The target was a polyketide cyclase from Pseudomonadota.

Target sequence: MLKTVNVSKTMPIPAETVWSAIAGIGGLERWFPVIAACRVQGDGVGALRVLTLAAGGEMTDRIELIDHDRRRFRYNRIESPFPVNRYLGTVDVAETVDGRTVVEWVVDIEAEAESRELLEFVRQAITDGVAGLERDLLDLAASISASEAL

Starting binder sequence: DPSIEKYERALAVIRAKIRELERALRSGSARNPERERRLRRSLAIARRFLILILRLLRRAERRRQ

Structure prediction before any mutation:
């Protein structure tokens, strides 16, 4: 049974900045509390993103799409400690009319019937990760401002 | 059952990580407050994973019955 998790957050960060972070493939360990480390093998579409979990174990993502015109990023989780048949993530970055940025992070999951707890776990992990992305980019902006004030 | 075996392997990995984190916290890592905070965060996350996998395993075991 296919299920969808959708997390959306608006942040006061230019869309170019947010998109550059997503399209860079790596860096998830700075955003997602559940991710302890991130290694990238290759570049662009077809790259492998190996994630070490804070709980132990590894997941492997293959990058399926990096569309700079649409600001859409897609990854396929091809290895995971969880018994899921498919795990496809899609991240869209869009500018709002007031110059802020909305990040929409969607995961399509095929899993067994007892998957409600897994879906809630995934929703919370992504919610935390998007908040971490925002914090990481705001900290960078603050660091730049502090340097200029010296 | 492939699901049960995968859950059991994941539990072994998670339990080992929890023991490692608990040991690190006991060994006086408090000299670095930021490191202690990271260890406590990782431990909380690992415990949440443990609970999730245990529930999934119990459900898979019940389905076999």
């Amino acid at each position: 049974m296919l299920k969808t998790v959708n997390v959306s957050k608006t942040m006061p960060i230019p869309a170019e900045t947010v998109w550059s972070a997503i399209a860079g493939i790596g860096g998830l360990e700075r955003w997602f509390p559940v991710i302890a480390a991130c290694r990238v093998q290759g570049d662009g579409v077809g790259a492998l993103r190996v994630l070490t979990l804070a709980a132990g174990g590894e997941m492997t993502d293959r990058i399926e799409l990096i569309d700079h015109d649409r600001r859409r990023f897609r990854y396929n989780r091809i290895e995971s400690p969880f018994p899921v048949n498919r795990y496809l993530g899609t991240v869209d970055v869009a500018e709002t009319v007031d110059g802020r940025t909305v990040v929409e992070w969607v995961v399509d999951i095929e899993a067994e019937a007892e998957s409600r707890e897994l879906l809630e776990f995934v929703r919370q992990a992504i919610t935390d990760g998007v908040a971490g992305l925002e914090r990481d980019l705001l900290d960078l902006a603050a660091s730049i401002s502090a340097s200029e004030a010296l | 059952d492939p699901s049960i075996e995968k859950y059991e392997r994941a539990l072994a990995v998670i339990r080992a990580k929890i023991r490692e984190l608990e040991r690190a916290l006991r060994s006086g890592s408090a000299r670095n407050p930021e490191r202690e905070r990271r260890l406590r965060r990782s431990l909380a996350i690992a415990r949440r994973f443990l609970i999730l996998i245990l529930r999934l395993l119990r459900r898979a075991e019940r389905r076999r019955q």

All structures and changes in binding described here were computed, and none was checked by experiment.

The first variant put arginine in place of Phe49, on the binder's second helix, where the ring had rested against the target's Val34, Ala55, Phe82 and Phe121. Given this replacement, the variant was expected to bind far less well than the starting design, which remained the running best. The complex could not be modelled reliably. Those target residues are all nonpolar, and burying a charge among them was probably costly.

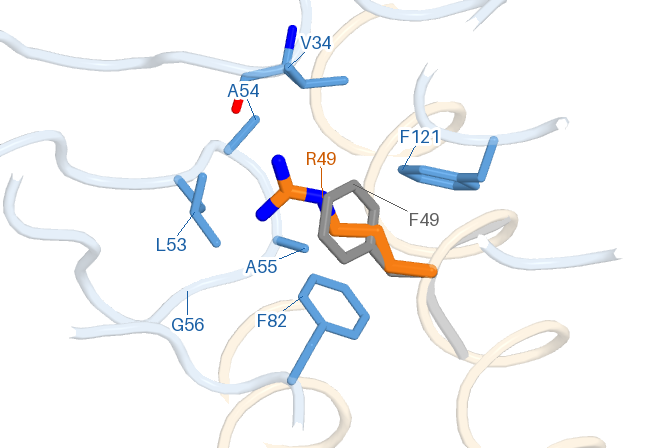
Arginine (orange) in place of Phe49 (gray), overlaid on the earlier design's pose, with target residues including Val34, Ala55, Phe82 and Phe121 in blue. Here and below, any dashes link polar atoms that lie close in one sampled model; the text follows the consensus of the predictions, so the two can differ.

On the binder's first helix, serine went in place of Val13, which had lain against the target's Gly56. The complex was predicted to form much less readily, and no dependable arrangement emerged. Glycine leaves its backbone open to close approach, and serine may have been too small or too polar to cover it.

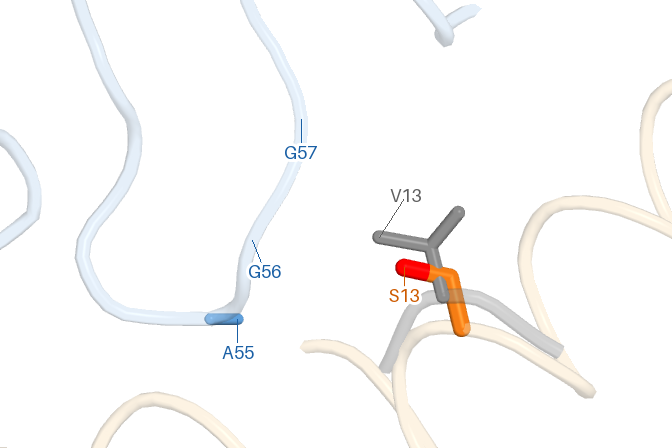
Serine in place of Val13, with target Ala55, Gly56 and Gly57.

Alanine in place of Val13 altered the same contact with the target's Gly56. Predicted affinity fell steeply, and the binder's position was again uncertain. Since alanine is nonpolar and favors helices, the loss of valine's bulk seemed a simpler explanation for both results than serine's polarity.

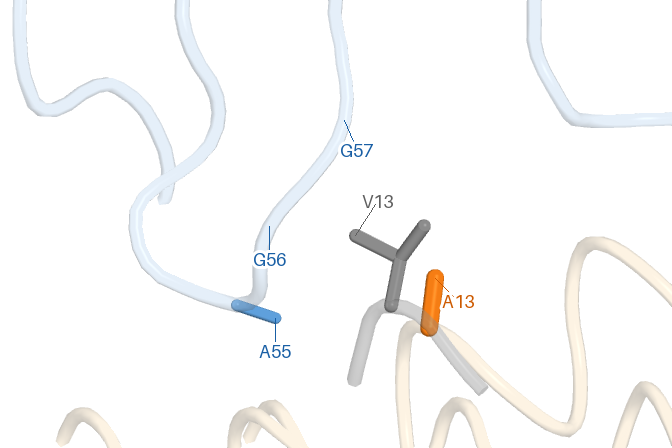
Alanine in place of Val13, with target Ala55, Gly56 and Gly57.

Next came glutamate in place of Tyr7, a first-helix residue that had leaned on the target's Pro83. This left a much weaker binder in the prediction, with no trustworthy contacts to inspect. Aromatic rings sit well against proline, and a carboxylate probably could not supply that flat surface.

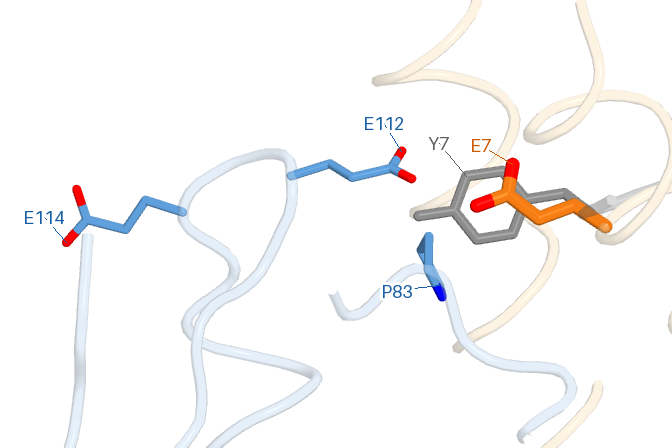
Glutamate in place of Tyr7, with target Pro83, Glu112 and Glu114.

Histidine in place of Arg59 changed a second-helix residue that had formed a salt bridge with the target's Glu117. It made for a worse predicted binder, whose placement was unresolved. Histidine is shorter than arginine and mostly uncharged at neutral pH, so it likely could not maintain the pairing.

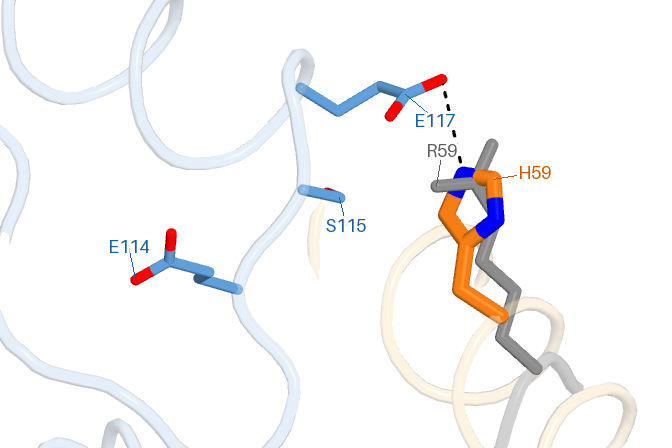
Histidine in place of Arg59, with target Glu114, Ser115 and Glu117.

The next variant put isoleucine in place of Leu52, a second-helix residue that had nestled against the target's Phe82, Glu117, Leu118 and Phe121. It was expected to bind less well than the running best and could not be placed reliably. The two side chains are equal in size, but isoleucine branches closer to the backbone, so the difference in shape probably mattered.

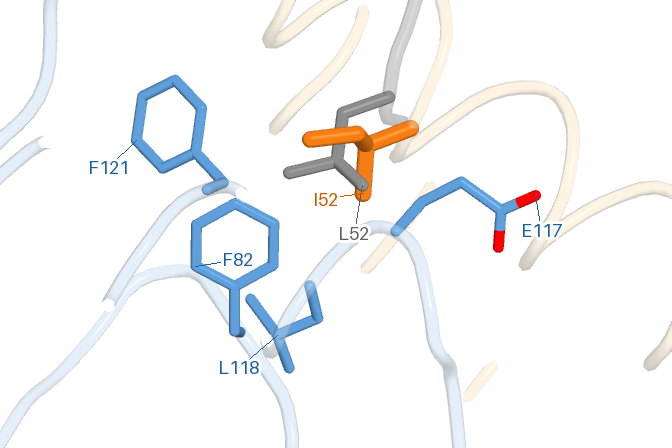
Isoleucine in place of Leu52, with target Phe82, Glu117, Leu118 and Phe121.

Near the end of that helix, tyrosine went in place of Arg63, which had made no consistent contact with the target. Upon this replacement, the complex was predicted to form less readily. The variant gave no reliable structure, and the earlier contacts did not explain the loss.

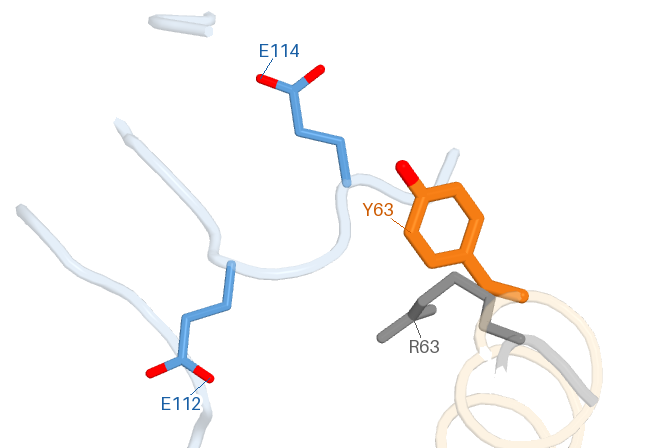
Tyrosine in place of Arg63, with target Glu112 and Glu114.

Phenylalanine in place of Lys17 changed a first-helix side chain that had rested on the target's Ala55. Computed affinity fell a long way, and the geometry of the complex was uncertain. A rigid ring may have fitted this part of the site less well than a flexible chain with a charged tip.

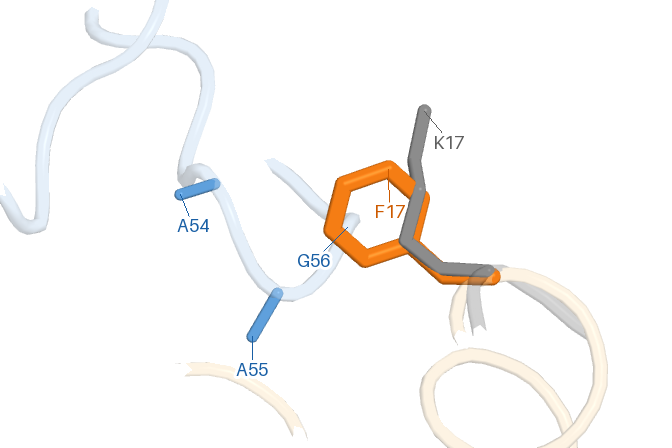
Phenylalanine in place of Lys17, overlaid on the earlier pose, with target Ala54, Ala55 and Gly56.

Also on the first helix, isoleucine went in place of Lys6, which had hydrogen-bonded to the backbone of the target's Ser80 and Phe82 while lying along Pro81, Phe82 and Pro83. This left a binder predicted to be far weaker, and no credible complex emerged. Isoleucine's side chain is shorter and cannot donate hydrogen bonds, which probably cost the binder its hold on this loop.

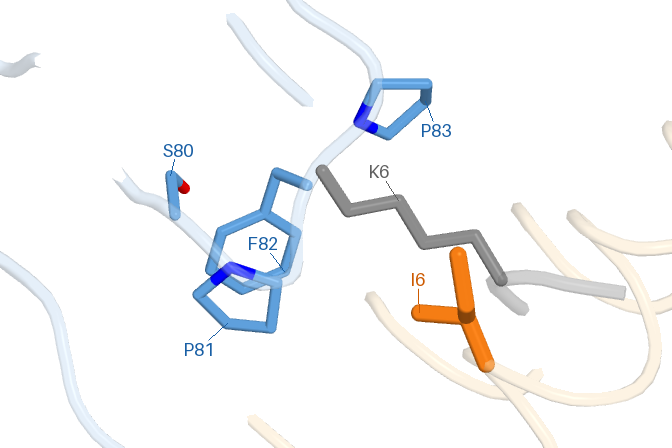
Isoleucine in place of Lys6, with target Ser80, Pro81, Phe82 and Pro83.

Then came asparagine in place of Leu52, which had touched the target's Phe82, Glu117, Leu118 and Phe121. It made for a far worse predicted binder, with no settled position. A polar amide likely suited this largely hydrophobic patch poorly, which would account for a larger loss than with the nonpolar isoleucine.

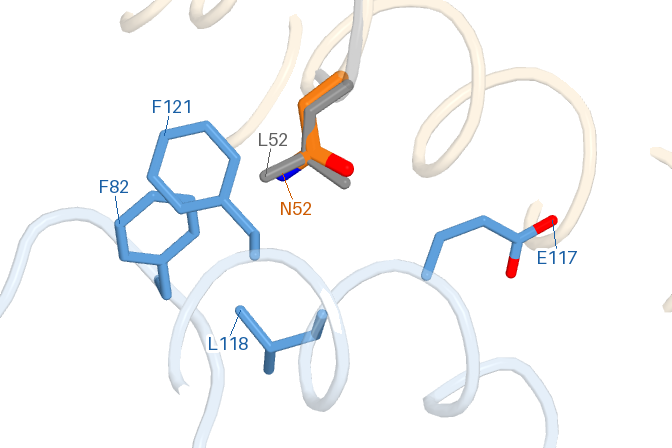
Asparagine in place of Leu52, overlaid on the earlier pose, with target Phe82, Glu117, Leu118 and Phe121.

Arginine in place of Lys17 revisited the contact with the target's Ala55. This variant was expected to surpass the running best in binding, and it was carried forward. Arg17 kept that contact, reached the target's Gly56 and hydrogen-bonded to the backbone of Ala54. Its longer reach and broad hydrogen-bonding tip, both of which phenylalanine lacked, plausibly accounted for the gain.

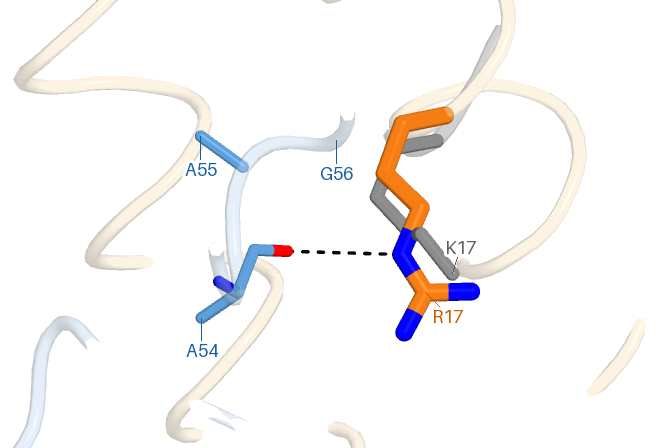
Arginine in place of Lys17, with target Ala54, Ala55 and Gly56.

Phenylalanine then went in place of Arg55, a second-helix residue without a lasting target contact. The complex was predicted to form much less readily than with the new running best. No dependable structure resulted, and the contacts offered no explanation.

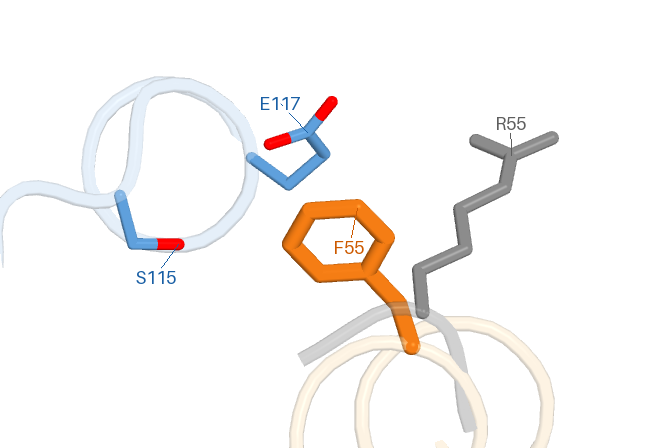
Phenylalanine in place of Arg55, with target Ser115 and Glu117.

Alanine in place of Val13, against the target's Gly56, came up again with Arg17 now in the binder. Computed affinity fell steeply, and the placement was unclear. Although Arg17 also touched Gly56 in the running best, it apparently could not stand in for valine.

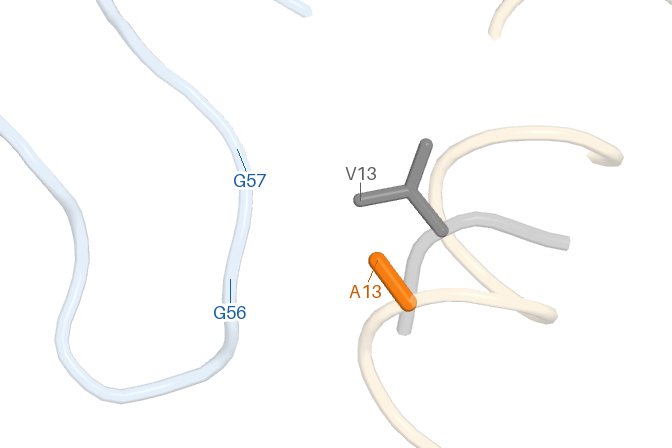
Alanine in place of Val13, with target Gly56 and Gly57.

In the running best, the binder's Arg63 now rested on the target's Ala113. Glutamine in place of Arg63 left a binder predicted to be about equally good, and it was not kept. Gln63 only grazed Ala113, suggesting that this contact contributed little.

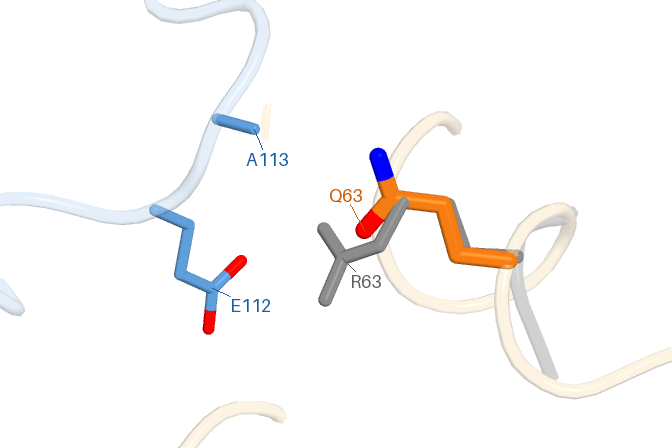
Glutamine in place of Arg63, with target Glu112 and Ala113.

Tyrosine in place of Leu52 again changed the residue facing the target's Phe82, Glu117, Leu118 and Phe121. It made for a much worse predicted binder, with no convincing fit. The ring may have been too bulky, and together with isoleucine and asparagine it suggested a site that needed both leucine's shape and its nonpolar character.

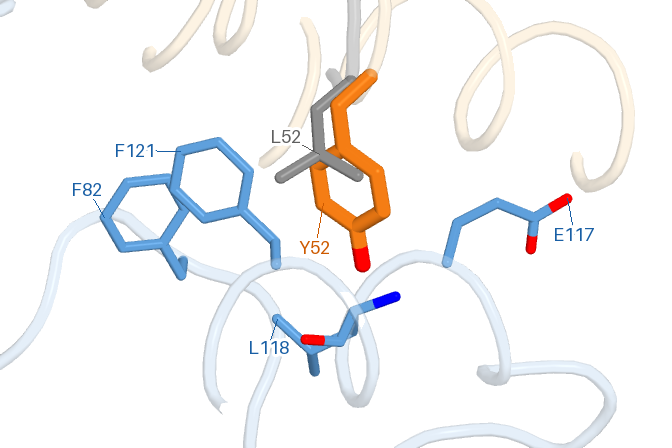
Tyrosine in place of Leu52, with target Phe82, Glu117, Leu118 and Phe121.

Early in the first helix, lysine went in place of Ser3, which had hydrogen-bonded to the target's Glu112. The variant was expected to roughly equal the running best in binding, and serine stayed. Lys3 lay against Glu112 and formed a salt bridge with it, but the binder's Lys6 lost its packing against the target's Phe82. The changes may have cancelled out.

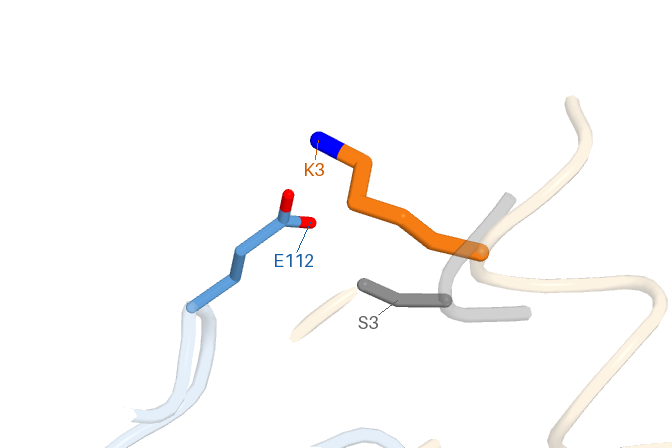
Lysine in place of Ser3, with target Glu112.

Asparagine in place of Ala46 changed a second-helix residue that had sat against the target's Ala55. The complex was predicted to form far less readily, and its arrangement was doubtful. Two alanines can approach closely, so there was probably little room for a larger, polar group.

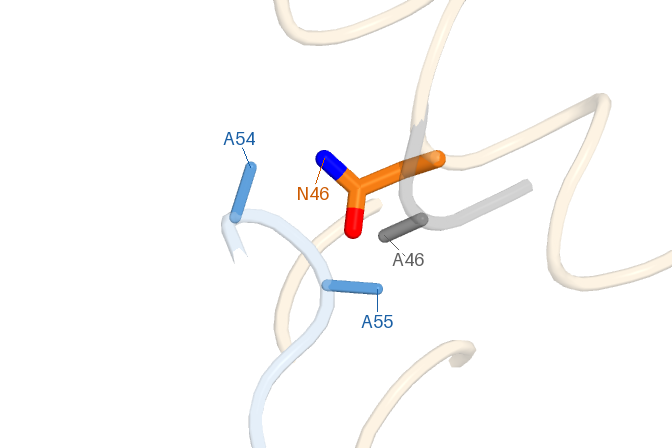
Asparagine in place of Ala46, with target Ala54 and Ala55.

The binder's Ala10, on the first helix, had only brushed the target's Pro81. With phenylalanine in place of Ala10, predicted affinity rose greatly, and the variant became the running best. Phe10 pressed against the target's Pro81 and Phe82, likely filling space that alanine had left empty.

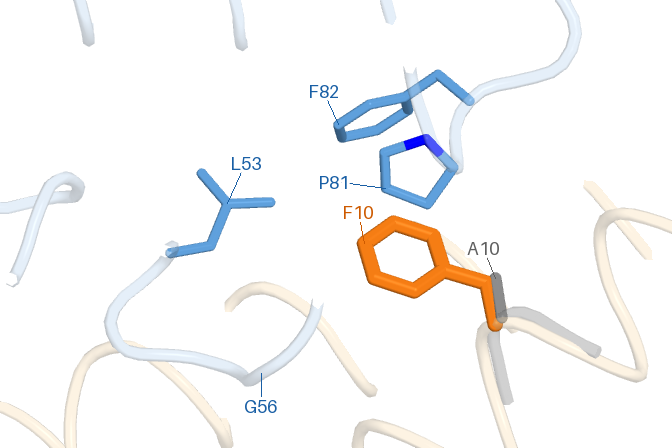
Phenylalanine in place of Ala10, with target Leu53, Gly56, Pro81 and Phe82.

Leucine in place of Phe10 changed that same contact with the target's Pro81 and Phe82. It left a much weaker predicted binder, so phenylalanine stayed. Leu10 still touched both residues, but the binder's Lys6 no longer packed against them, and its Asp1 no longer sat near the like charge of the target's Glu112. Relieving that repulsion should not hurt, so the ring's broader surface and its possible support of Lys6 seemed the likelier explanation.

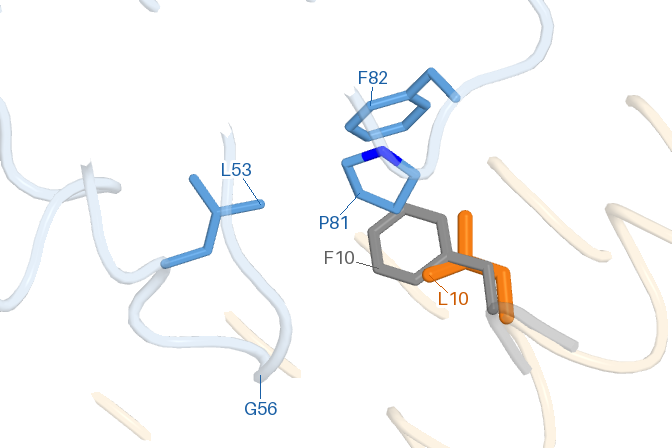
Leucine in place of Phe10, with target Leu53, Gly56, Pro81 and Phe82.

The best design overall carried arginine in place of Lys17 and phenylalanine in place of Ala10. It was predicted to bind far better than the start, with a confidently modelled interface.

Final binder sequence: DPSIEKYERFLAVIRARIRELERALRSGSARNPERERRLRRSLAIARRFLILILRLLRRAERRRQ

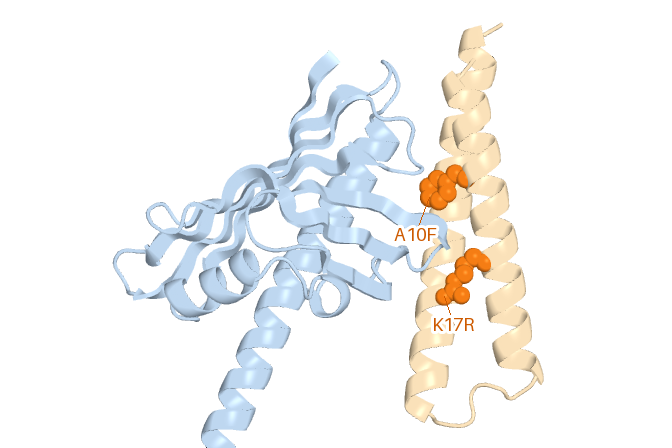
The final complex, with the target pale blue, the binder pale orange and the changed side chains, Phe10 and Arg17, as orange spheres.

The predictions favored a binder that held two target loops and the hydrophobic surface beside them. Along the target's Ser80 to Pro83, they favored aromatic rings at binder positions 7 and 10 and a long hydrogen-bond donor at 6. Around the target's Ala54 to Gly56, they favored valine's bulk at 13, arginine at 17 and a small alanine at 46. The binder's Phe49 and Leu52 covered the target's Phe82 and Phe121, while the binder's Arg59 paired with the target's Glu117. Ile45 and Ile53 of the binder added nonpolar contacts but were never varied.

The predictions disfavored charged or polar groups in place of the binder's nonpolar contact residues, smaller side chains at 10 or 13, a reshaped Leu52, and the loss of the basic residues at 6, 17 or 59. Lysine at 3 and glutamine at 63 were tolerated, but aromatic replacements at 55 and 63 were not, even though the arginines there had made little contact with the target.